# Fitting an antibody Fv to a TlpA family reductase

A surface that mixes charged, polar and greasy side chains poses a chemical problem: a binder must cover the hydrocarbon without stripping water from polar groups it cannot partner. The site here, formed largely by helices and loops on a TlpA family protein disulfide reductase from Ottowia sp., is such a surface.

Target: MLPSLSFSQHDIKTWRQSSSMPPLKATDLNGREWNLADLKGQSVLLNFWATWCAPCKEEMPTLQTLHELGEADLVLLTVNVRESMPHVQRYARSTGLTLPILPDPKGVIAKAWGIVVYPSTLLIDTTGTPRQIVTGAVDWSGSEALGWLRALRQPAR

Starting Fv: VH: QVQLQQPGAELVKPGASVKLSCKASGYTFTKYFMHWVKQRPGRGLEWIGRIYVGLDYTAYNEKFKSKATLTVDKPSSTAYMALSSLTSADSAVYYCARLAEFLAYLKEYWGQGTTLTVSS VL: QAVVTQESALTTSPGETVTLTCRSSTGADLPGVSVNWVQEKPDHLFTGLIGGTSNRIPGVPARFSGSLIGDKAALTITGGQTEDEAIYFCALRIPPLWVFGGGTKLTVL

Backbone model:
């Protein structure tokens, strides 16, 4: 039985950082290099997840769907936290995930971004500024999430 | 019971346009991609494009970007593919399909196909 | 754009194991790429077999399995049956794009 599309709980907050924003420069499972500083001009979703995290697995198909929509002005990056690369590669193949996955087997990226709840997703605007953090599972292919993404393309208030 | 119902045949003249239909039933139409696929004898299957029904988001095979337009009518649960500037190369069987995507969407359904004949 | 190649025809016998392959110019084994398999029987009857390279679609007989062999995707029919005579297509999924192969005609004698 597939669960219904009841994404029961998420919270969205203004992202605040008490220190300078951490850099992100990493290579995904496909060998593509990513540097967040190079993505200005596009909105970025930066998602943190793990294969043991049930709400992460609940939302991951919707992140894959969002990736498959092919929006030119959106970059979706996911950070797999504290799992070995062979494990994550097997998981992605067996589930059919093709979205970008950045391995973080020692949790260094997650720690630098202050991530303590999984899943967590940062909504980064076209100037490279994180505006919001979303915690908990979301239907990223749904109208609410797409409304958030459209708002990212507009100047900050 | 999931069904994708397509008309069996369409006959059109070169230079005209046609709008092929695909009526879906037995599932929540707006929560899935609908794909369109072309089949000519000896040429296998060609993926034309797909639409995420709930949001009308499309992607196309580059070969078909100027040929095909995908739309939906949500109230009637019907997907459409319009083909323009028809030539004999467009004569083919056209399928709509809900393809198996990834684990949470690992089911697949095909329409019976519409045979399009472009002839004067 | 990727080019997807399949054997044009294969012959097997009831009870034998046969493996169909699906080769991509970009490699079917690359991360971010997956392969679906679909069966076509007469009068345009399509049945999905495998999604995500190795996941058998619910209801598909256990004799069908998907895998990678080197840089190719493979559909293996273990203990083939006469009703398995059909055309088999693979489809490479590189979101948002899909590329189908030319199909393999499997004859079961």
């Amino acid at each position: 039985m597939l669960p219904s599309l009841s994404f029961s709980q998420h919270d969205i907050k203004t992202w605040r950082q008490s220190s300078s924003m951490p850099p992100l420069k990493a290579t995904d499972l496909n060998g593509r290099e990513w540097n967040l500083a190079d993505l200005k001009g596009q909105s970025v979703l930066l998602n943190f997840w793990a294969t043991w995290c049930a709400p992460c697995k609940e939302e991951m198909p919707t992140l894959q769907t969002l990736h498959e929509l092919g929006e030119a002005d959106l970059v979706l990056l996911t950070v797999n936290v504290r799992e070995s690369m062979p494990h994550v590669q097997r998981y992605a193949r067996s589930t059919g995930l093709t979205l970008p996955i950045l391995p973080d087997p020692k949790g260094v990226i997650a720690k630098a971004w202050g991530i303590v709840v999984y899943p967590s997703t940062l909504l980064i605007d076209t100037t490279g500024t994180p505006r919001q953090i979303v915690t908990g599972a979301v239907d990223w292919s749904g109208s609410e999430a797409l409304g958030w993404l459209r708002a990212l393309r507009q100047p900050a208030r | 019971q999931v069904q994708l119902q397509q008309p069996g045949a369409e006959l059109v003249k070169p230079g005209a346009s046609v709008k092929l239909s695909c009526k879906a039933s037995g599932y929540t139409f707006t929560k899935y991609f609908m794909h369109w696929v072309k089949q000519r004898p000896g040429r296998g299957l060609e993926w034309i494009g797909r639409i995420y029904v709930g949001l009308d988001y499309t992607a196309y095979n580059e070969k078909f970007k100027s040929k095909a337009t995908l739309t939906v009518d949500k109230p009637s649960s019907t997907a459409y593919m319009a083909l323009s500037s028809l030539t004999s190369a467009d004569s083919a069987v056209y399928y709509c399909a809900r393809l198996a995507e990834f684990l949470a969407y690992l089911k697949e359904y095909w329409g019976q196909g519409t045979t399009l004949t472009v002839s004067s | 754009q990727a080019v997807v190649t399949q054997e044009s025809a294969l012959t097997t016998s009831p009870g034998e194991t046969v493996t169909l392959t699906c080769r991509s110019s970009t490699g079917a084994d690359l991360p971010g790429v997956s392969v679906n398999w679909v069966q076509e029987k007469p009068d345009h009857l399509f049945t999905g077999l495998i999604g995500g390279t190795s996941n058998r679609i619910p209801g598909v007989p256990a004799r069908f399995s998907g895998s990678l062999i080197g840089d190719k995707a493979a559909l293996t029919i273990t203990g083939g049956q006469t009703e398995d005579e059909a055309i088999y297509f693979c489809a490479l999924r590189i979101p948002p794009l899909w590329v189908f192969g030319g199909g393999t005609k499997l004859t079961v004698l």

All structures and outcomes were computed, with each substitution judged by a predicted interface and none by experiment. Numbering is sequential along each chain, not an antibody scheme. Binder residues carry VH or VL; all others are the target's. Each step was compared with the baseline, the best design up to then.

## Step 1: VH Glu101 to Pro and VH Ala104 to Gly

Both positions lay in CDR-H3, with no assignable contacts because the starting Fv lacked a reliable pose. The modelled interface improved greatly, and the pair became the baseline.

VH Pro101 packed against Glu68, while VH Gly104 grazed Thr95. Removing a negative charge near Glu68 may have helped, as may reshaping the loop, but neither substitution was tested alone.

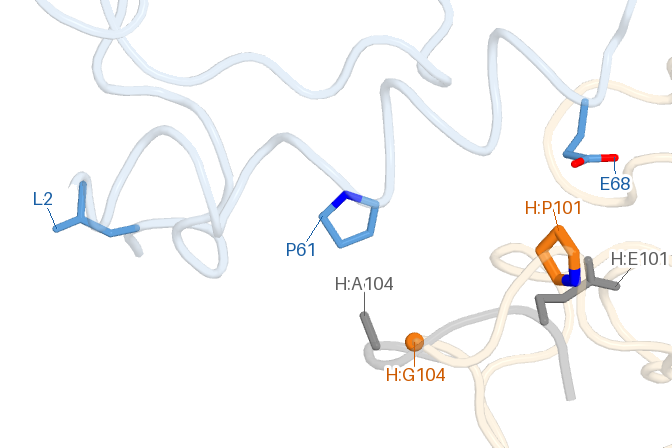
VH Glu101 to Pro and VH Ala104 to Gly with Pro61 and Glu68, showing old side chains in gray, new ones in orange and target residues in blue. In every panel, a dashed line is a polar contact in that particular model; the text goes by what most predictions agree on, which may be fewer bonds.

## Step 2: VH Gly54 to Lys

This CDR-H2 glycine had no consistent target contact. Replacing it brought a predicted gain, and the lysine was kept.

VH Lys54 formed a salt bridge with Asp139 and a hydrogen bond to Ser141. Its long, positive side chain apparently reached partners that glycine could not.

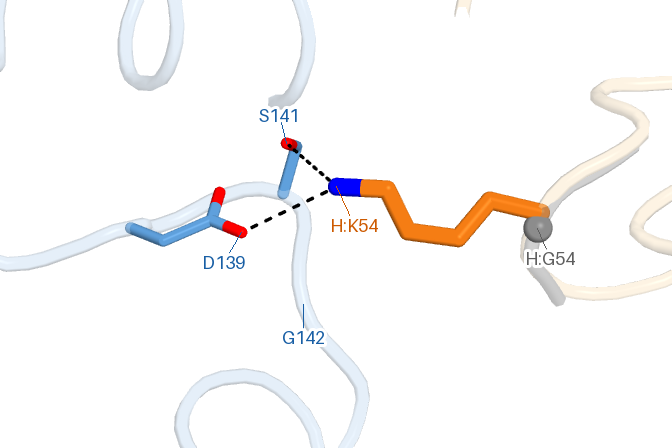
VH Gly54 to Lys with Asp139, Ser141 and Gly142.

## Step 3: VH Leu55 to Ile and VH Tyr57 to Met

In CDR-H2, VH Leu55 rested on Ser143, while VH Tyr57 packed against Leu69 and Glu71 and hydrogen-bonded to the latter. The modelled interface deteriorated sharply.

VH Ile55 made only glancing contacts, and VH Met57 retained just Leu69. The pose shifted, separating VH Leu103 from Pro61 and VL Pro95 from His67. Losing the tyrosine's hydrogen bond is one plausible cause.

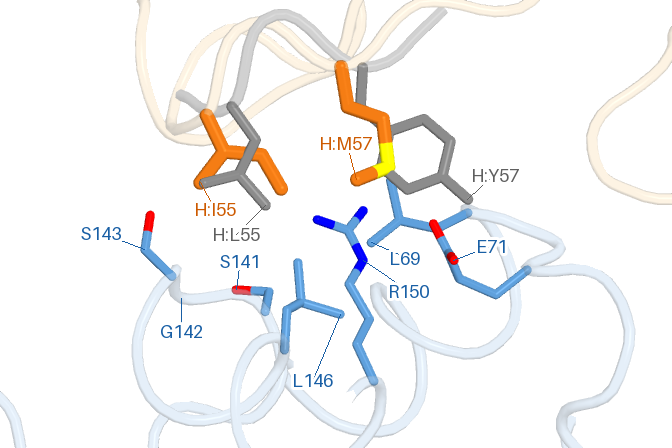
VH Leu55 to Ile and VH Tyr57 to Met with Leu69, Glu71 and Ser143.

## Step 4: VL Pro96 to Ile

This CDR-L3 proline lay against Gly70. A large predicted loss followed.

No reliable pose remained. Proline's ring restrains the backbone, and the loop may have needed that restraint to fit the target.

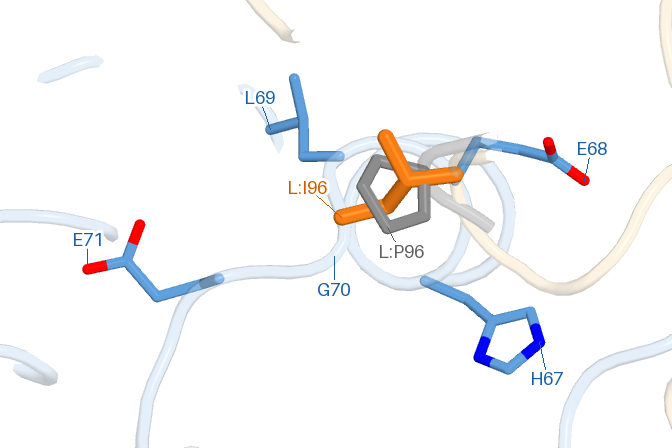
VL Pro96 to Ile, overlaid on the baseline pose, with Leu69, Gly70 and Glu71.

## Step 5: VH Lys54 to Gly and VL Ala28 to Val

VH Lys54 engaged Asp139 and Ser141; VL Ala28, in CDR-L1, had no steady contact. The pair produced a large predicted loss.

Neither new residue touched the target consistently. Losing the salt bridge probably mattered, given step 2, though the valine may have contributed indirectly.

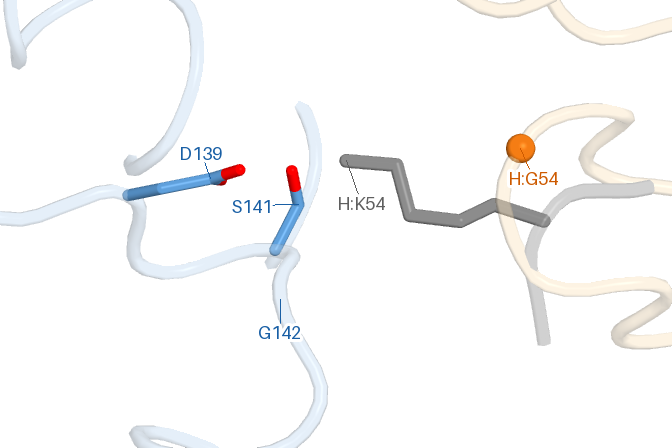
VH Lys54 to Gly with Asp139 and Ser141.

## Step 6: VH Leu55 to Lys

The leucine packed against Ser143. With lysine there, the modelled interface deteriorated severely.

The Fv had no dependable pose. A charge that helped one position earlier may have been poorly accommodated in this packing role.

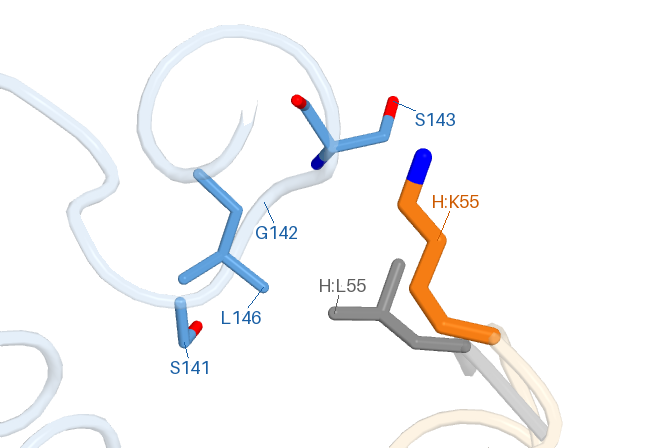
VH Leu55 to Lys, overlaid on the baseline pose, with Ser143 and Leu146.

## Step 7: VH Phe102 to Leu

This CDR-H3 ring covered Gln64 and Thr65. The result was a large predicted loss.

VH Leu102 reached only Gln64, and VH Lys54 lost its hydrogen bond to Ser141. The smaller side chain seemingly covered too little of the helix.

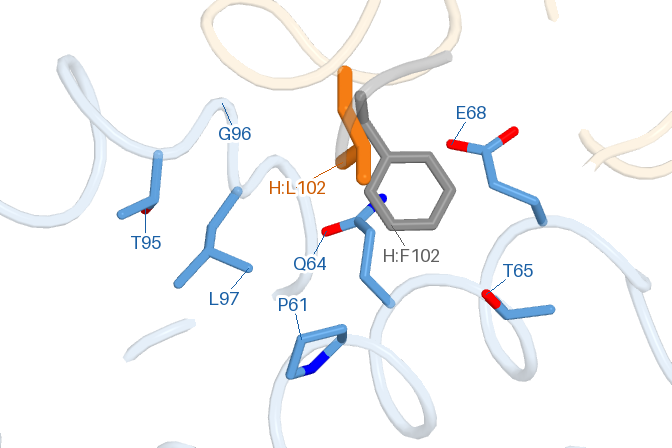
VH Phe102 to Leu with Gln64 and Thr65.

## Step 8: VH Phe33 to Tyr and VH Arg50 to Asp

VH Phe33, in CDR-H1, packed against Thr65, Glu68 and Leu69. VH Arg50, in CDR-H2, hydrogen-bonded to the Leu69 backbone. The modelled interface became far worse.

No pose could be trusted. Aspartate cannot replace arginine as a hydrogen-bond donor and might repel nearby glutamates, while tyrosine's hydroxyl might crowd the helix. Either could explain the result.

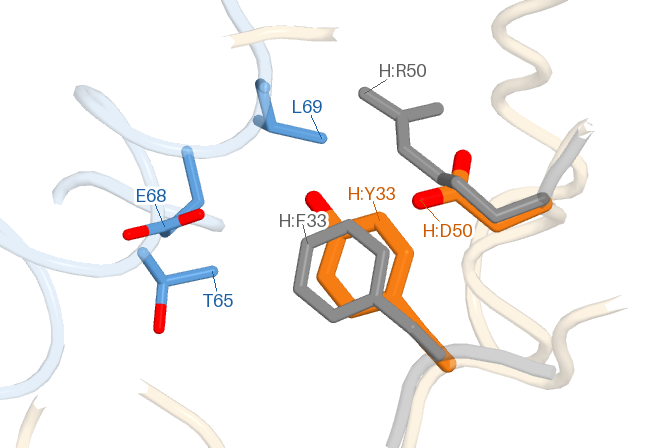
VH Phe33 to Tyr and VH Arg50 to Asp, overlaid on the baseline pose, with Thr65, Glu68 and Leu69.

## Step 9: VH Leu99 to Gln and VH Phe102 to Tyr

Within CDR-H3, VH Leu99 had no steady contact, and VH Phe102 covered Gln64 and Thr65. A large predicted gain made this pair the new baseline.

VH Gln99 hydrogen-bonded to Glu68, and VH Tyr102 packed against Pro61. The backbone of VH Pro101 now bonded to Thr65, which that residue also packed against, and VH Gly104 bonded to Gly96 backbone to backbone. These additions apparently outweighed the contacts lost between VH Phe33 and Thr65 and between VH Tyr52 and Ser141.

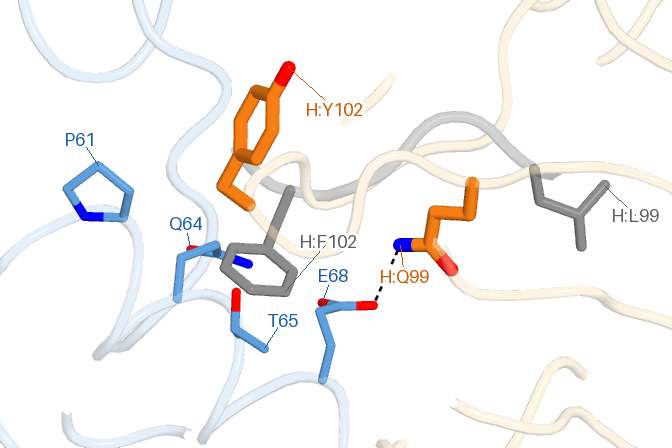
VH Leu99 to Gln and VH Phe102 to Tyr with Pro61, Thr65 and Glu68, the earlier binder overlaid on the new pose.

## Step 10: VL Gly32 to Leu and VL Pro96 to Leu

VL Gly32, in CDR-L1, brushed Asn30 and Arg32, while VL Pro96 lay against Gly70. The modelled interface deteriorated markedly.

The leucines packed against Arg32 and Gly70 respectively, and the contacts surrendered in step 9 returned. However, VL Pro95 left His67 and Glu68, and VH Pro101 lost its bond to Thr65. As in step 4, removing proline may have disturbed CDR-L3.

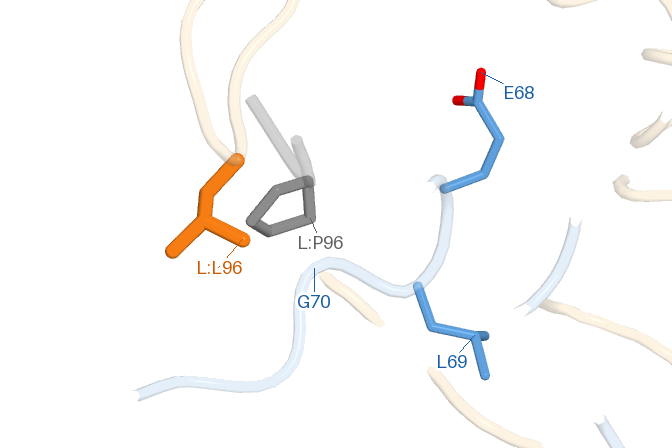
VL Pro96 to Leu with Glu68, Leu69 and Gly70.

## Step 11: VH Phe33 to Lys and VH Tyr105 to Met

VH Phe33 packed against Glu68 and Leu69, and VH Tyr105, in CDR-H3, against Gly96. The predicted loss was large.

The Fv no longer docked reliably. Flexible chains probably replaced the two flat rings poorly, even with a positive charge offered near Glu68.

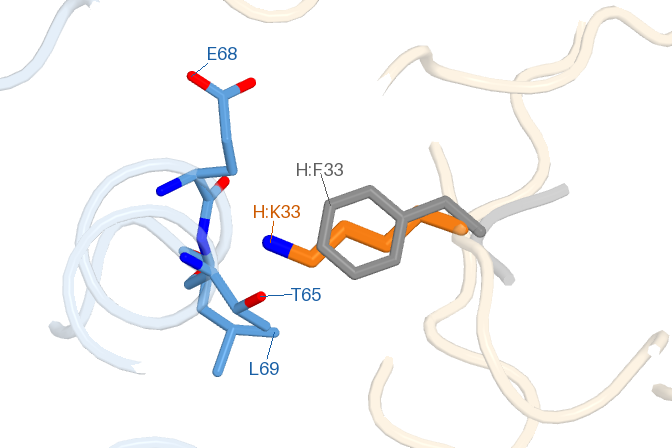
VH Phe33 to Lys, overlaid on the baseline pose, with Glu68 and Leu69.

## Step 12: VH Leu55 to Ile and VH Tyr102 to Val

VH Leu55 now only skimmed Ser141, Ser143 and Leu146; VH Tyr102 rested on Pro61. The modelled interface deteriorated, though less steeply than in the preceding step.

VH Ile55 packed against Gly142, VH Val102 still reached Pro61, and VH Phe33 regained Thr65. Both CDR-H3 backbone bonds from step 9 vanished, as did the packing of VL Asn55 against target Arg93. This suggests the loop was seated less well.

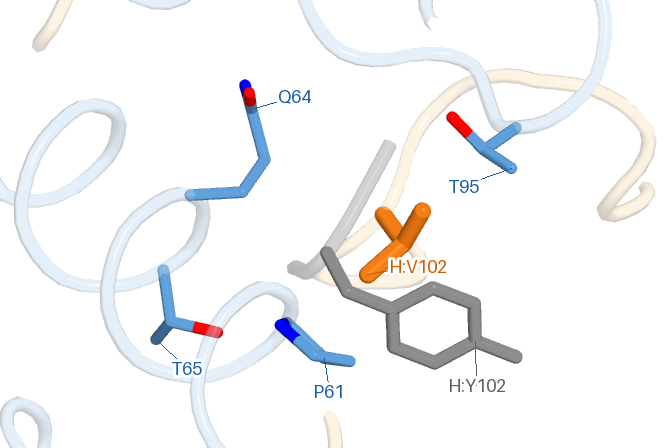
VH Tyr102 to Val with Pro61, Gln64 and Thr65.

## Step 13: VH Tyr52 to Gly and VH Leu103 to Glu

VH Tyr52, in CDR-H2, covered Thr65 and Leu69. VH Leu103, in CDR-H3, lightly touched Gln64, Glu68, Thr95 and Gly96. Together the substitutions gave a large predicted loss.

The Fv adopted a different pose, with VH Gly52 making no steady contact and VH Glu103 forming a salt bridge with Arg150. Removing a ring and adding an acid near Glu68 could each have disfavored the original arrangement.

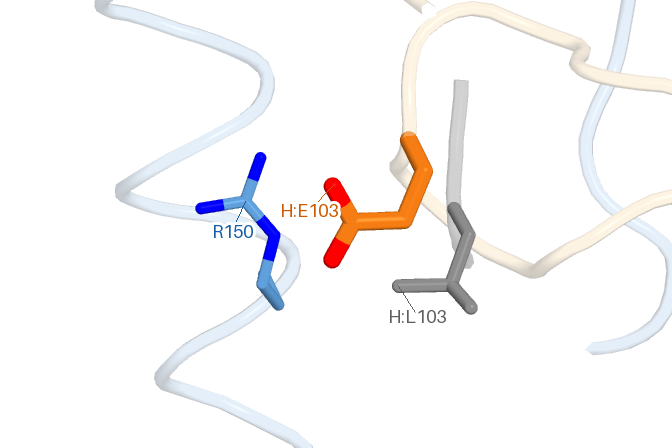
VH Leu103 to Glu with Arg150, the earlier binder overlaid on the new pose.

## Step 14: VH Phe33 to Ser and VL Gly52 to Tyr

VH Phe33 packed against Glu68 and Leu69, while VL Gly52, in CDR-L2, grazed Asn30 and Thr98. The modelled interface deteriorated greatly.

No credible pose emerged. Serine may have left a gap over Leu69, or tyrosine may have crowded a space that suited glycine.

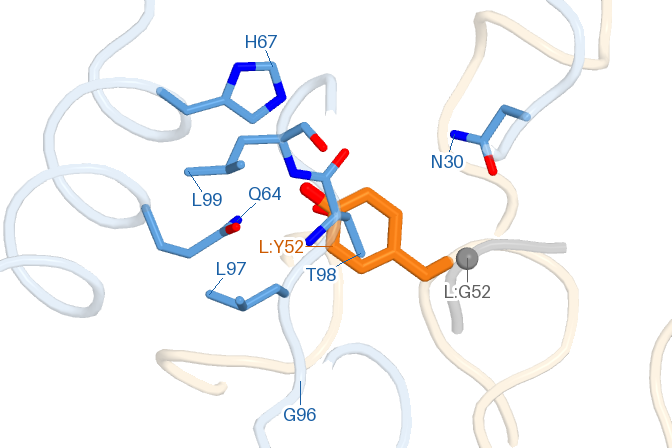
VL Gly52 to Tyr, overlaid on the baseline pose, with Asn30 and Thr98.

## Step 15: VH Tyr102 to Phe

The tyrosine packed against Pro61, and this substitution removed only its hydroxyl. A large predicted loss resulted.

VH Phe102 kept Pro61, but VH Pro101 lost its backbone bond to Thr65. The hydroxyl therefore seemed to matter alongside VH Gln99, perhaps by positioning the loop. The contacts did not explain how, or why this loss exceeded that of step 12.

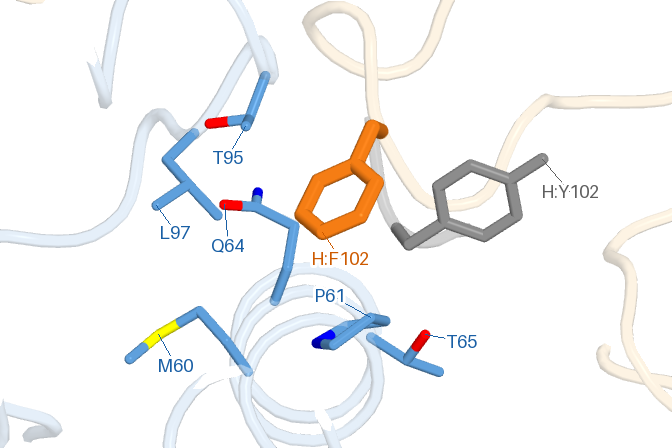
VH Tyr102 to Phe with Pro61, Gln64 and Thr65.

## What the predictions favor at this site

The best design came from step 9 and carried VH Lys54, Gln99, Pro101, Tyr102 and Gly104. Its modelled interface was confident and far better than the start.

Final Fv: VH: QVQLQQPGAELVKPGASVKLSCKASGYTFTKYFMHWVKQRPGRGLEWIGRIYVKLDYTAYNEKFKSKATLTVDKPSSTAYMALSSLTSADSAVYYCARQAPYLGYLKEYWGQGTTLTVSS VL: QAVVTQESALTTSPGETVTLTCRSSTGADLPGVSVNWVQEKPDHLFTGLIGGTSNRIPGVPARFSGSLIGDKAALTITGGQTEDEAIYFCALRIPPLWVFGGGTKLTVL

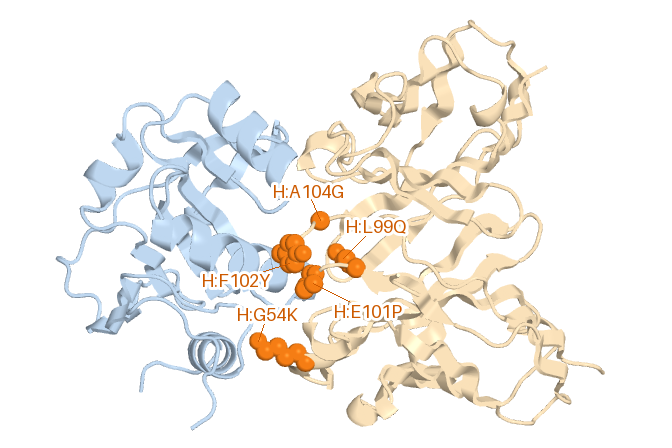
The final complex, with the target pale blue, the binder pale orange and side chains differing from the start as orange spheres.

The predictions favored aromatic cover for the helix bearing Leu69, supplied by VH Phe33, Tyr52 and Tyr57, with VH Tyr102 on Pro61. They favored positive or hydrogen-bonding partners for the acids: VH Lys54 for Asp139, VH Gln99 and VL Arg93 for Glu68, and VH Tyr57 for Glu71.

Close backbone fit completed the modelled interface. VH Arg50 bonded to the Leu69 backbone, VH Pro101 to Thr65, and VH Gly104 to Gly96, which VH Tyr105 also covered. VL Pro95 and Pro96 fitted against the stretch from His67 to Gly70, and VL Asn55 engaged target Arg93.

The predictions argued most directly against lysine at VH 55, isoleucine in place of VL Pro96, and trimming VH Tyr102. Paired substitutions also cautioned, less conclusively, against replacing the other rings or adding acids near Glu68.